Reading a nanobody interface with OsmC through its mutations

The target is osmotically inducible protein OsmC from a Thermoleophilia bacterium, possibly a single domain of it: MGDENRWSPEHLFLGSLASCTMISFLAHAEHKGLDVLEYSSEIGGTVMRRVEDGRYAFVHVHQRPRVVVAAGQAAKATELIGKAERDCFISASTTAEVQNDWDITEQ

The starting binder is a 126-residue nanobody: DVQLVESGGGLVQAGGSLRVSCAASGRTDGVDAMGWFRQAPGKEREFVAAINLSGDSTYYADSVKGRFTISRDSAKNTVYLQMNSLKPEDTAVYYCAALAGRLVGPPSFLGLYNYWGQGTQVTVSS

Numbering is sequential along each chain and follows no antibody scheme. The site consists of target strand residues E42 to M48, with F58, H60, H62 and R64 nearby, and helical residues E10, H11 and L14. The nanobody meets it through CDR3. Binder R102 and V104 form backbone hydrogen bonds with target V47 and G45, respectively, while the side chains of binder L99, V104, P106, F109 and L112 pack against the surface.

All structures here are computed, as is every gain, loss or tie in binding; nothing is measured. Mutations are always in the binder, and each variant is built on and compared with the incumbent, the best design so far.

With L103->S/G111->R, predicted binding is reduced. Position 103 only grazes target G45, as either leucine or serine. Binder R111 forms a salt bridge with target E97, where glycine merely brushed target H62, and binder L112 shifts from target T46 toward G44. The new salt bridge is not enough to carry the pair, and the contacts don't show which mutation costs more.

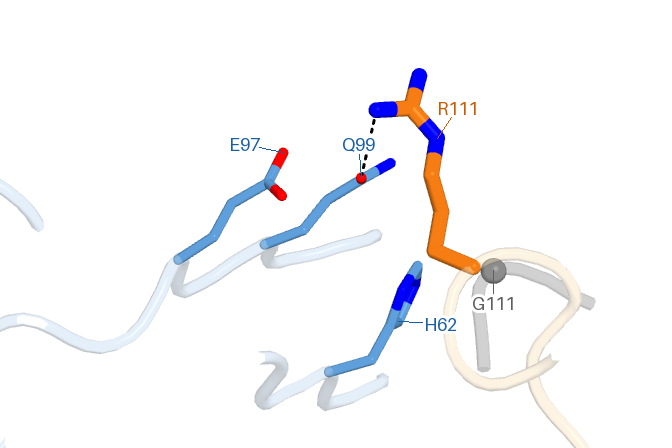
G111->R beside target H62, E97 and Q99, with the old side chain gray, the new one orange and target residues blue. Each close-up shows one of several predicted models, with close polar atoms joined by dashes; the text goes by what most predictions agree on, which may be fewer bonds.

G111->D/N114->F also lowers predicted binding. Binder D111 packs against target H62 and hydrogen bonds to target Q99. Binder F114 lies on target M48 and H60, where asparagine only skimmed M48, and binder F109 adds contact with target G44. These all look like gains, so the contacts leave the loss unexplained.

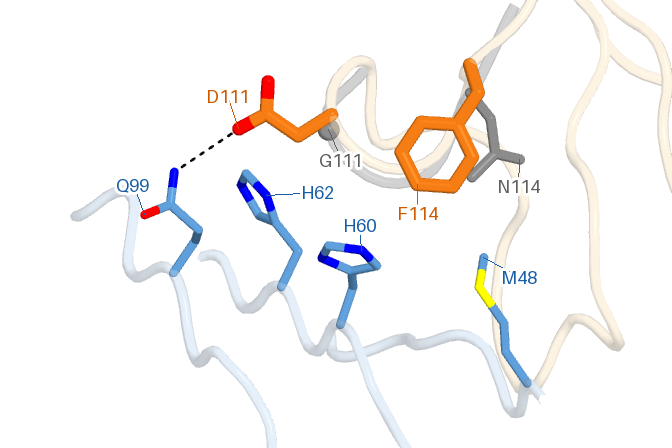
N114->F and G111->D with target M48, H60, H62 and Q99.

L103->N/V104->S sharply reduces predicted binding, and the model cannot place the binder reliably. Binder L103 was marginal, but V104 nestled among target E10, H11, L14 and F58. Replacing that valine with a small polar residue plausibly gives up hydrophobic packing, though the two mutations cannot be separated here.

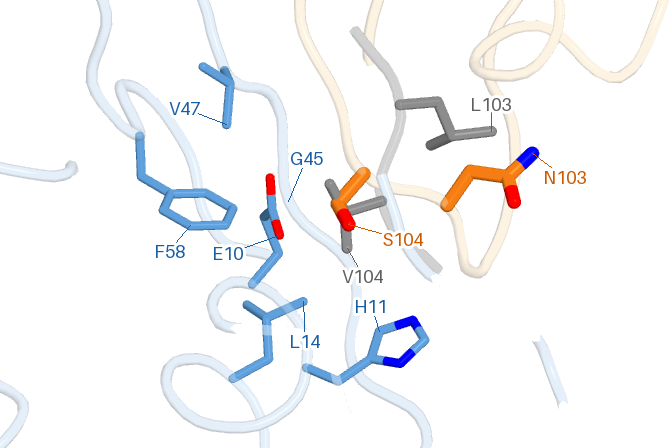
V104->S and L103->N with target E10, H11, L14, G45, V47 and F58.

For G101->V/L103->F, predicted binding drops. Both positions previously had only glancing contacts. Now binder V101 packs on target T46, and F103 covers target G44, G45 and T46. However, binder L99 loses T46, and binder L112 loses G45 and T46. The larger side chains seem to compete for surface that the loop already uses.

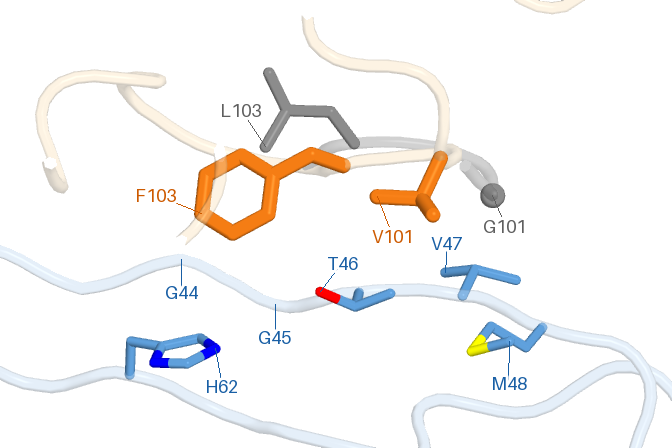
L103->F and G101->V with target G44 to M48 and H62.

G105->A/G111->L brings a large fall in predicted binding, with no trustworthy pose. Binder G105 lay lightly against target H11, I43 and G44, and G111 against target H62. Glycine fits tight spaces and allows backbone angles that other residues resist, so either replacement could disturb the loop.

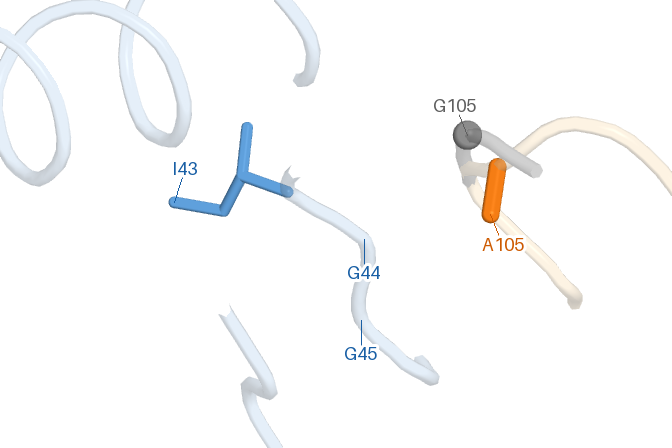
G105->A near target I43, G44 and G45.

L112->Y/N114->L leaves predicted binding essentially unchanged. Binder Y112 keeps the leucine's packing and adds hydrogen bonds to the backbone of target G44 and G45, while L114 packs on target M48. Meanwhile, binder F109 leaves target E42, I43 and Q63 and picks up Q99. The gains and losses may cancel, and the starting design remains the incumbent.

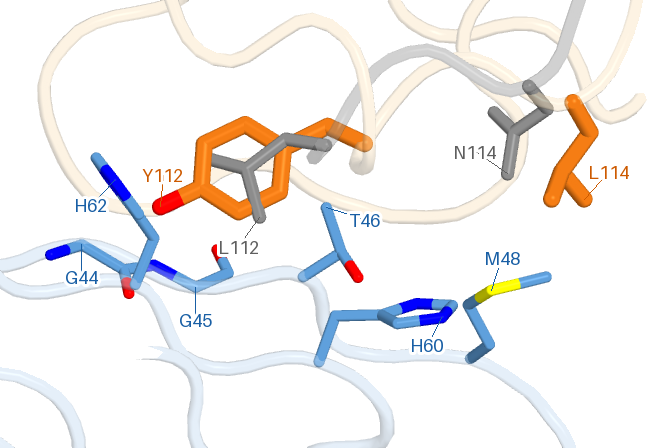
L112->Y and N114->L with target G44, G45, T46, M48, H60 and H62.

With F109->I/G111->E, predicted binding is improved. Binder I109 keeps the phenylalanine's contacts with target E42, I43 and H62 but gives up Q63 and R64. Binder E111 packs on target H62 and forms a salt bridge with R64, despite the like charge of target D101 nearby. Binder P106 gains target E42, and binder L112 gains target G44.

The smaller residue at 109 may leave room for glutamate to reach the arginine, which the shorter aspartate did not do alongside F109. Both mutations are carried forward in the new incumbent.

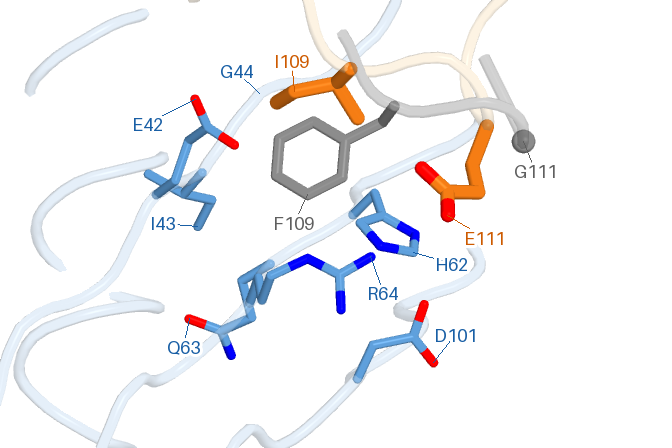
F109->I and G111->E with target E42, I43, G44, H62, Q63, R64 and D101.

S54->D/E111->L cuts predicted binding severely. Position 54, in CDR2, has no stable contact with the target before or after. Binder L111 still packs on target H62 but cannot pair with target R64. That lost salt bridge is the likeliest cause, and relief from the repulsion of target D101 evidently does not make up for it.

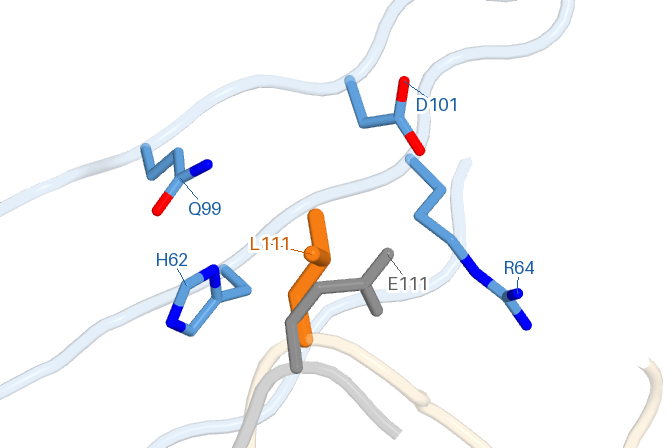
E111->L with target H62, R64, Q99 and D101.

Predicted binding is reduced by A100->T/V104->S. Threonine at 100 skims target T46 and M48 just as alanine did. Binder S104 keeps the backbone hydrogen bond to target G45 and still touches target E10 and F58, but it loses H11 and L14. Binder R102 adds packing on target V47. With serine at 104 in another losing pair, the valine's nonpolar bulk appears to matter.

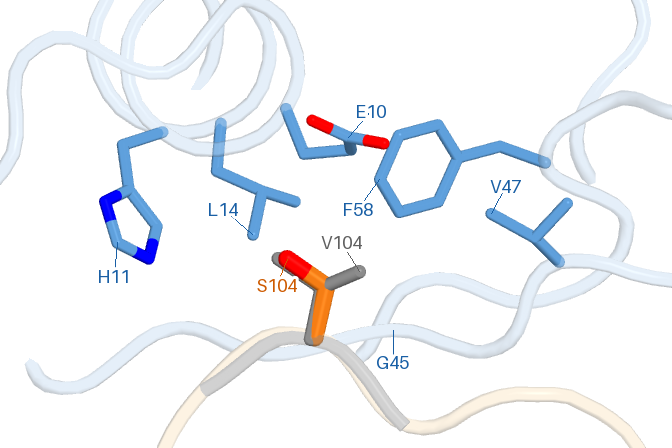
V104->S with target E10, H11, L14, G45, V47 and F58.

N52->R/R102->N makes no appreciable difference to predicted binding, so neither mutation is kept. Position 52, in CDR2, stays clear of the target. In the incumbent, binder R102 has a salt bridge with target E10. Asparagine loses it but preserves the backbone pairing with target V47, adding another hydrogen bond to that backbone and packing on the residue. Binder L112 slips off target H62. This salt bridge looks replaceable, at least when other contacts take its place.

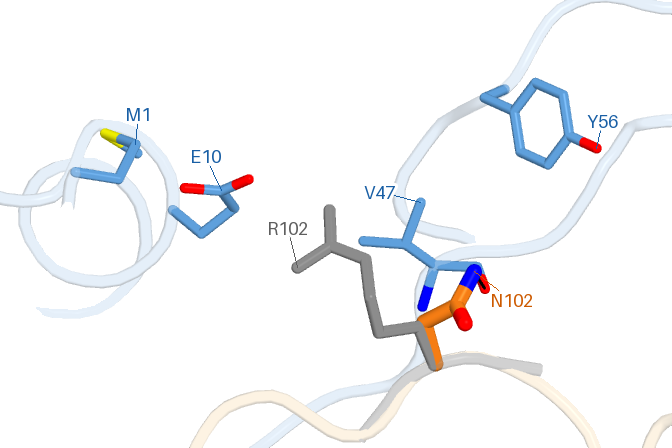
R102->N with target M1, E10, V47 and Y56.

Under G105->L/S108->Q, predicted binding falls steeply and the pose becomes uncertain. Binder S108 only brushed target E42, while binder G105 sat next to target H11, I43 and G44. As with the earlier alanine, a side chain at 105 may crowd the site or distort the loop, though the glutamine could also contribute.

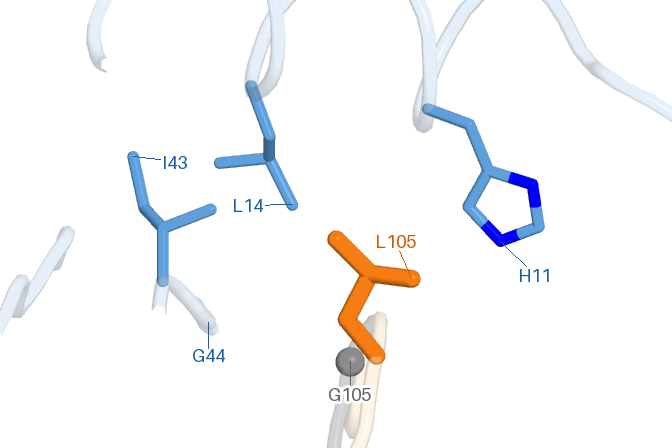
G105->L near target H11, L14, I43 and G44.

D32->Y/G101->R greatly reduces predicted binding too, leaving no dependable model of the complex. Binder D32, in CDR1, had no lasting target contact, and binder G101 grazed target V47 and M48. Arginine may be hard to fit just ahead of the backbone pairing at 102, but an effect of the tyrosine on loop shape cannot be excluded.

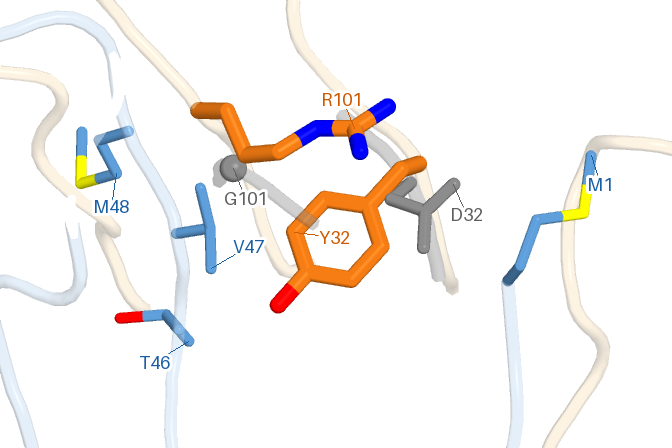
G101->R and D32->Y, overlaid on the incumbent's pose, with target M1, T46, V47 and M48.

For S54->D/L103->M, predicted binding is about the same, and the incumbent stays. Binder D54 again makes no stable contact, and M103 brushes target G45 as leucine did, although binder L112 loses target H62. Because aspartate at 54 is tolerated here, the earlier large loss with S54->D/E111->L points more firmly to position 111.

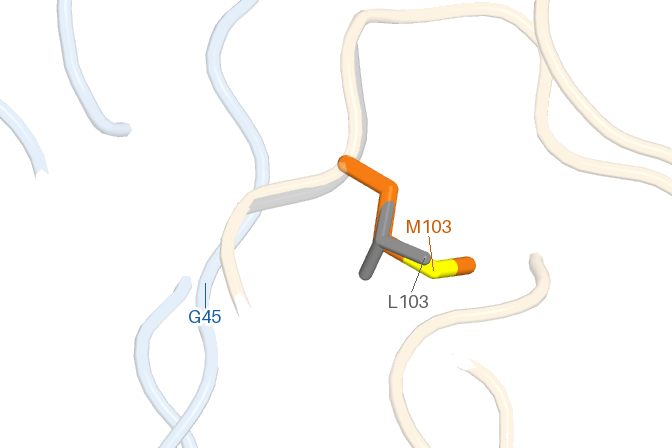
L103->M beside target G45.

N52->D/R102->V gives much weaker predicted binding and no reliable placement. Binder N52 was not a contact residue, whereas R102 engaged target E10 and V47. Losing the salt bridge is an incomplete explanation, since the variant with asparagine managed without it. Valine branches close to the backbone and offers no side-chain hydrogen bond, either of which might matter, as might the new charge at 52.

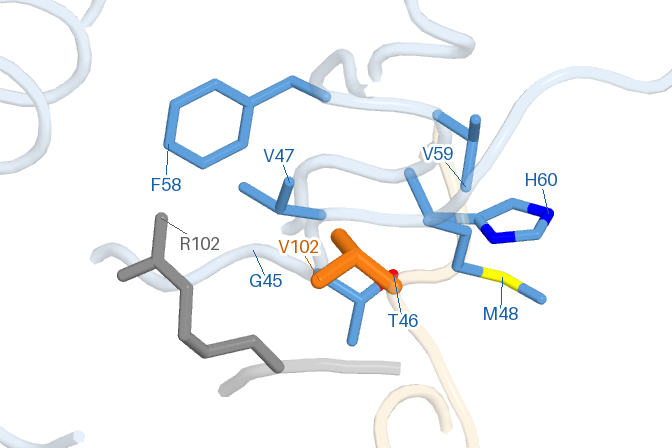
R102->V, overlaid on the incumbent's pose, with target G45 to M48 and F58 to H60.

A33->I/A100->L improves predicted binding. Alanine at 100 only skimmed target T46 and M48, but leucine reaches far enough to pack on M48, a good match between nonpolar side chains that threonine did not achieve. Position 33, in CDR1, has no stable target contact either way, so any contribution would be indirect. The leucine offers the visible explanation, but it is not tested alone. This variant becomes the incumbent, with both mutations.

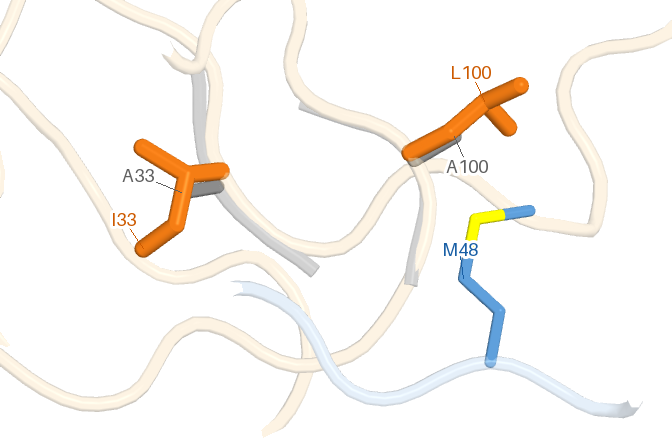
A100->L and A33->I with target M48.

With G101->L/G105->I, predicted binding is greatly reduced and the binder has no convincing pose. Both glycines lay close to the target strand, 101 by V47 and M48, and 105 by I43 and G44. They flank the stretch that pairs with the target backbone, where added bulk or lost flexibility is plausibly costly.

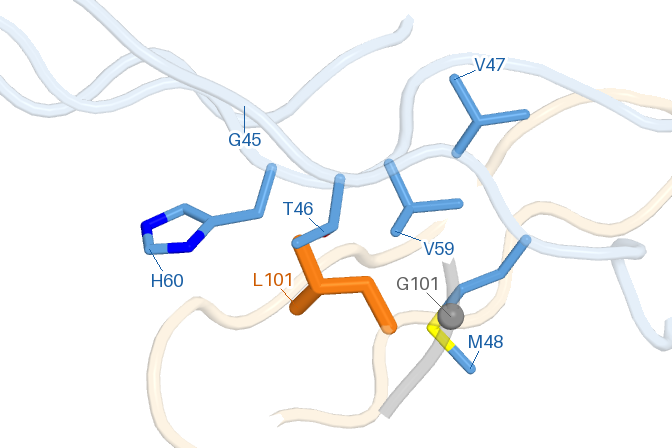
G101->L, overlaid on the incumbent's pose, with target G45 to M48, V59 and H60.

P106->K/E111->Y reduces predicted binding. Binder P106 packed on target E42, but lysine hardly reaches it despite the opposite charge. Binder Y111 retains target H62 and loses the salt bridge to target R64. Binder I109 also lets go of target I43, and binder L112 of target H62, suggesting that this part of the loop loosens.

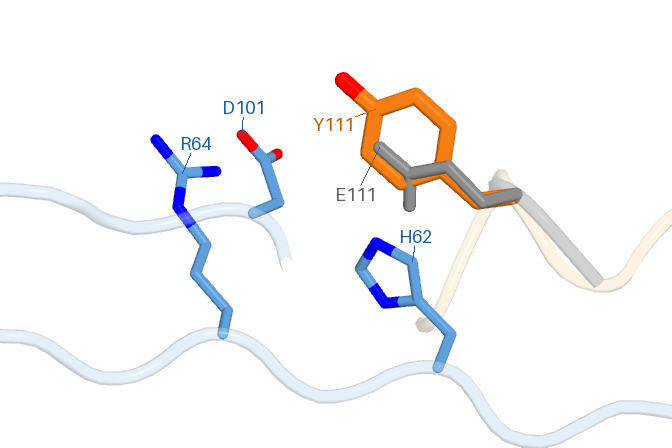
E111->Y with target H62, R64 and D101.

Predicted binding also declines with P106->H/E111->N. Binder H106 makes no consistent contact where proline rested on target E42. Binder N111 packs on and hydrogen bonds to target H62, but being neutral it cannot form the salt bridge with target R64. The loss could come from that missing charge pair, from removing proline's restraint on the loop, or from both.

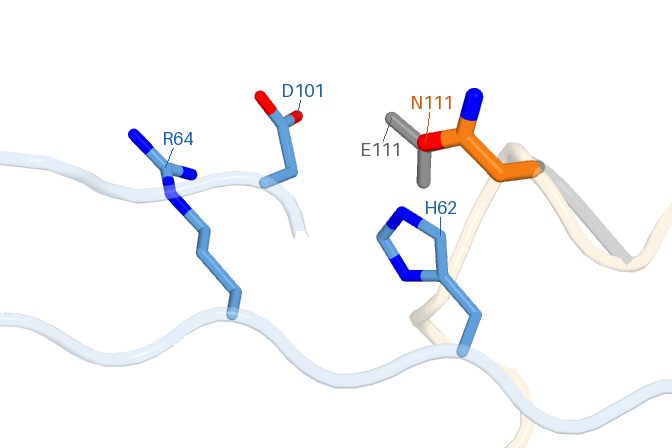
E111->N with target H62, R64 and D101.

The best design overall carries A33->I/A100->L/F109->I/G111->E. Its predicted binding is far better than that of the starting design, although confidence in the modelled interface is only moderate.

Its sequence is: DVQLVESGGGLVQAGGSLRVSCAASGRTDGVDIMGWFRQAPGKEREFVAAINLSGDSTYYADSVKGRFTISRDSAKNTVYLQMNSLKPEDTAVYYCAALLGRLVGPPSILELYNYWGQGTQVTVSS

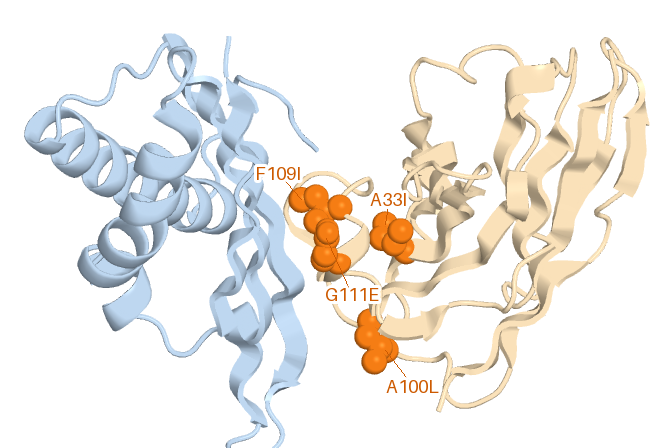
The final complex, with the target pale blue, the binder pale orange and side chains that differ from the start as orange spheres.

For this target, the predictions favor a CDR3 that pairs its backbone with target G45 and V47 through binder positions 104 and 102. Position 104 prefers valine to serine for packing among target E10, H11, L14 and F58. Position 102 appears to accept arginine or asparagine, both able to make polar side-chain contacts.

Around that core, the predictions favor nonpolar packing: binder L99 on target T46, L100 on target M48, P106 on target E42, I109 on target E42, I43 and H62, and L112 on target G44, G45 and H62. At 111 they favor glutamate, which has the charge and length to pair with target R64 when I109 is alongside.

They argue against replacing binder G101 or G105, putting serine at 104 or valine at 102, crowding the strand with phenylalanine at 103, and giving up P106 or E111. Since all the mutations come in pairs, these preferences for single positions remain inferences. Extra contacts alone are a poor guide, and the thing to check is whether a new side chain adds to the existing packing or displaces it.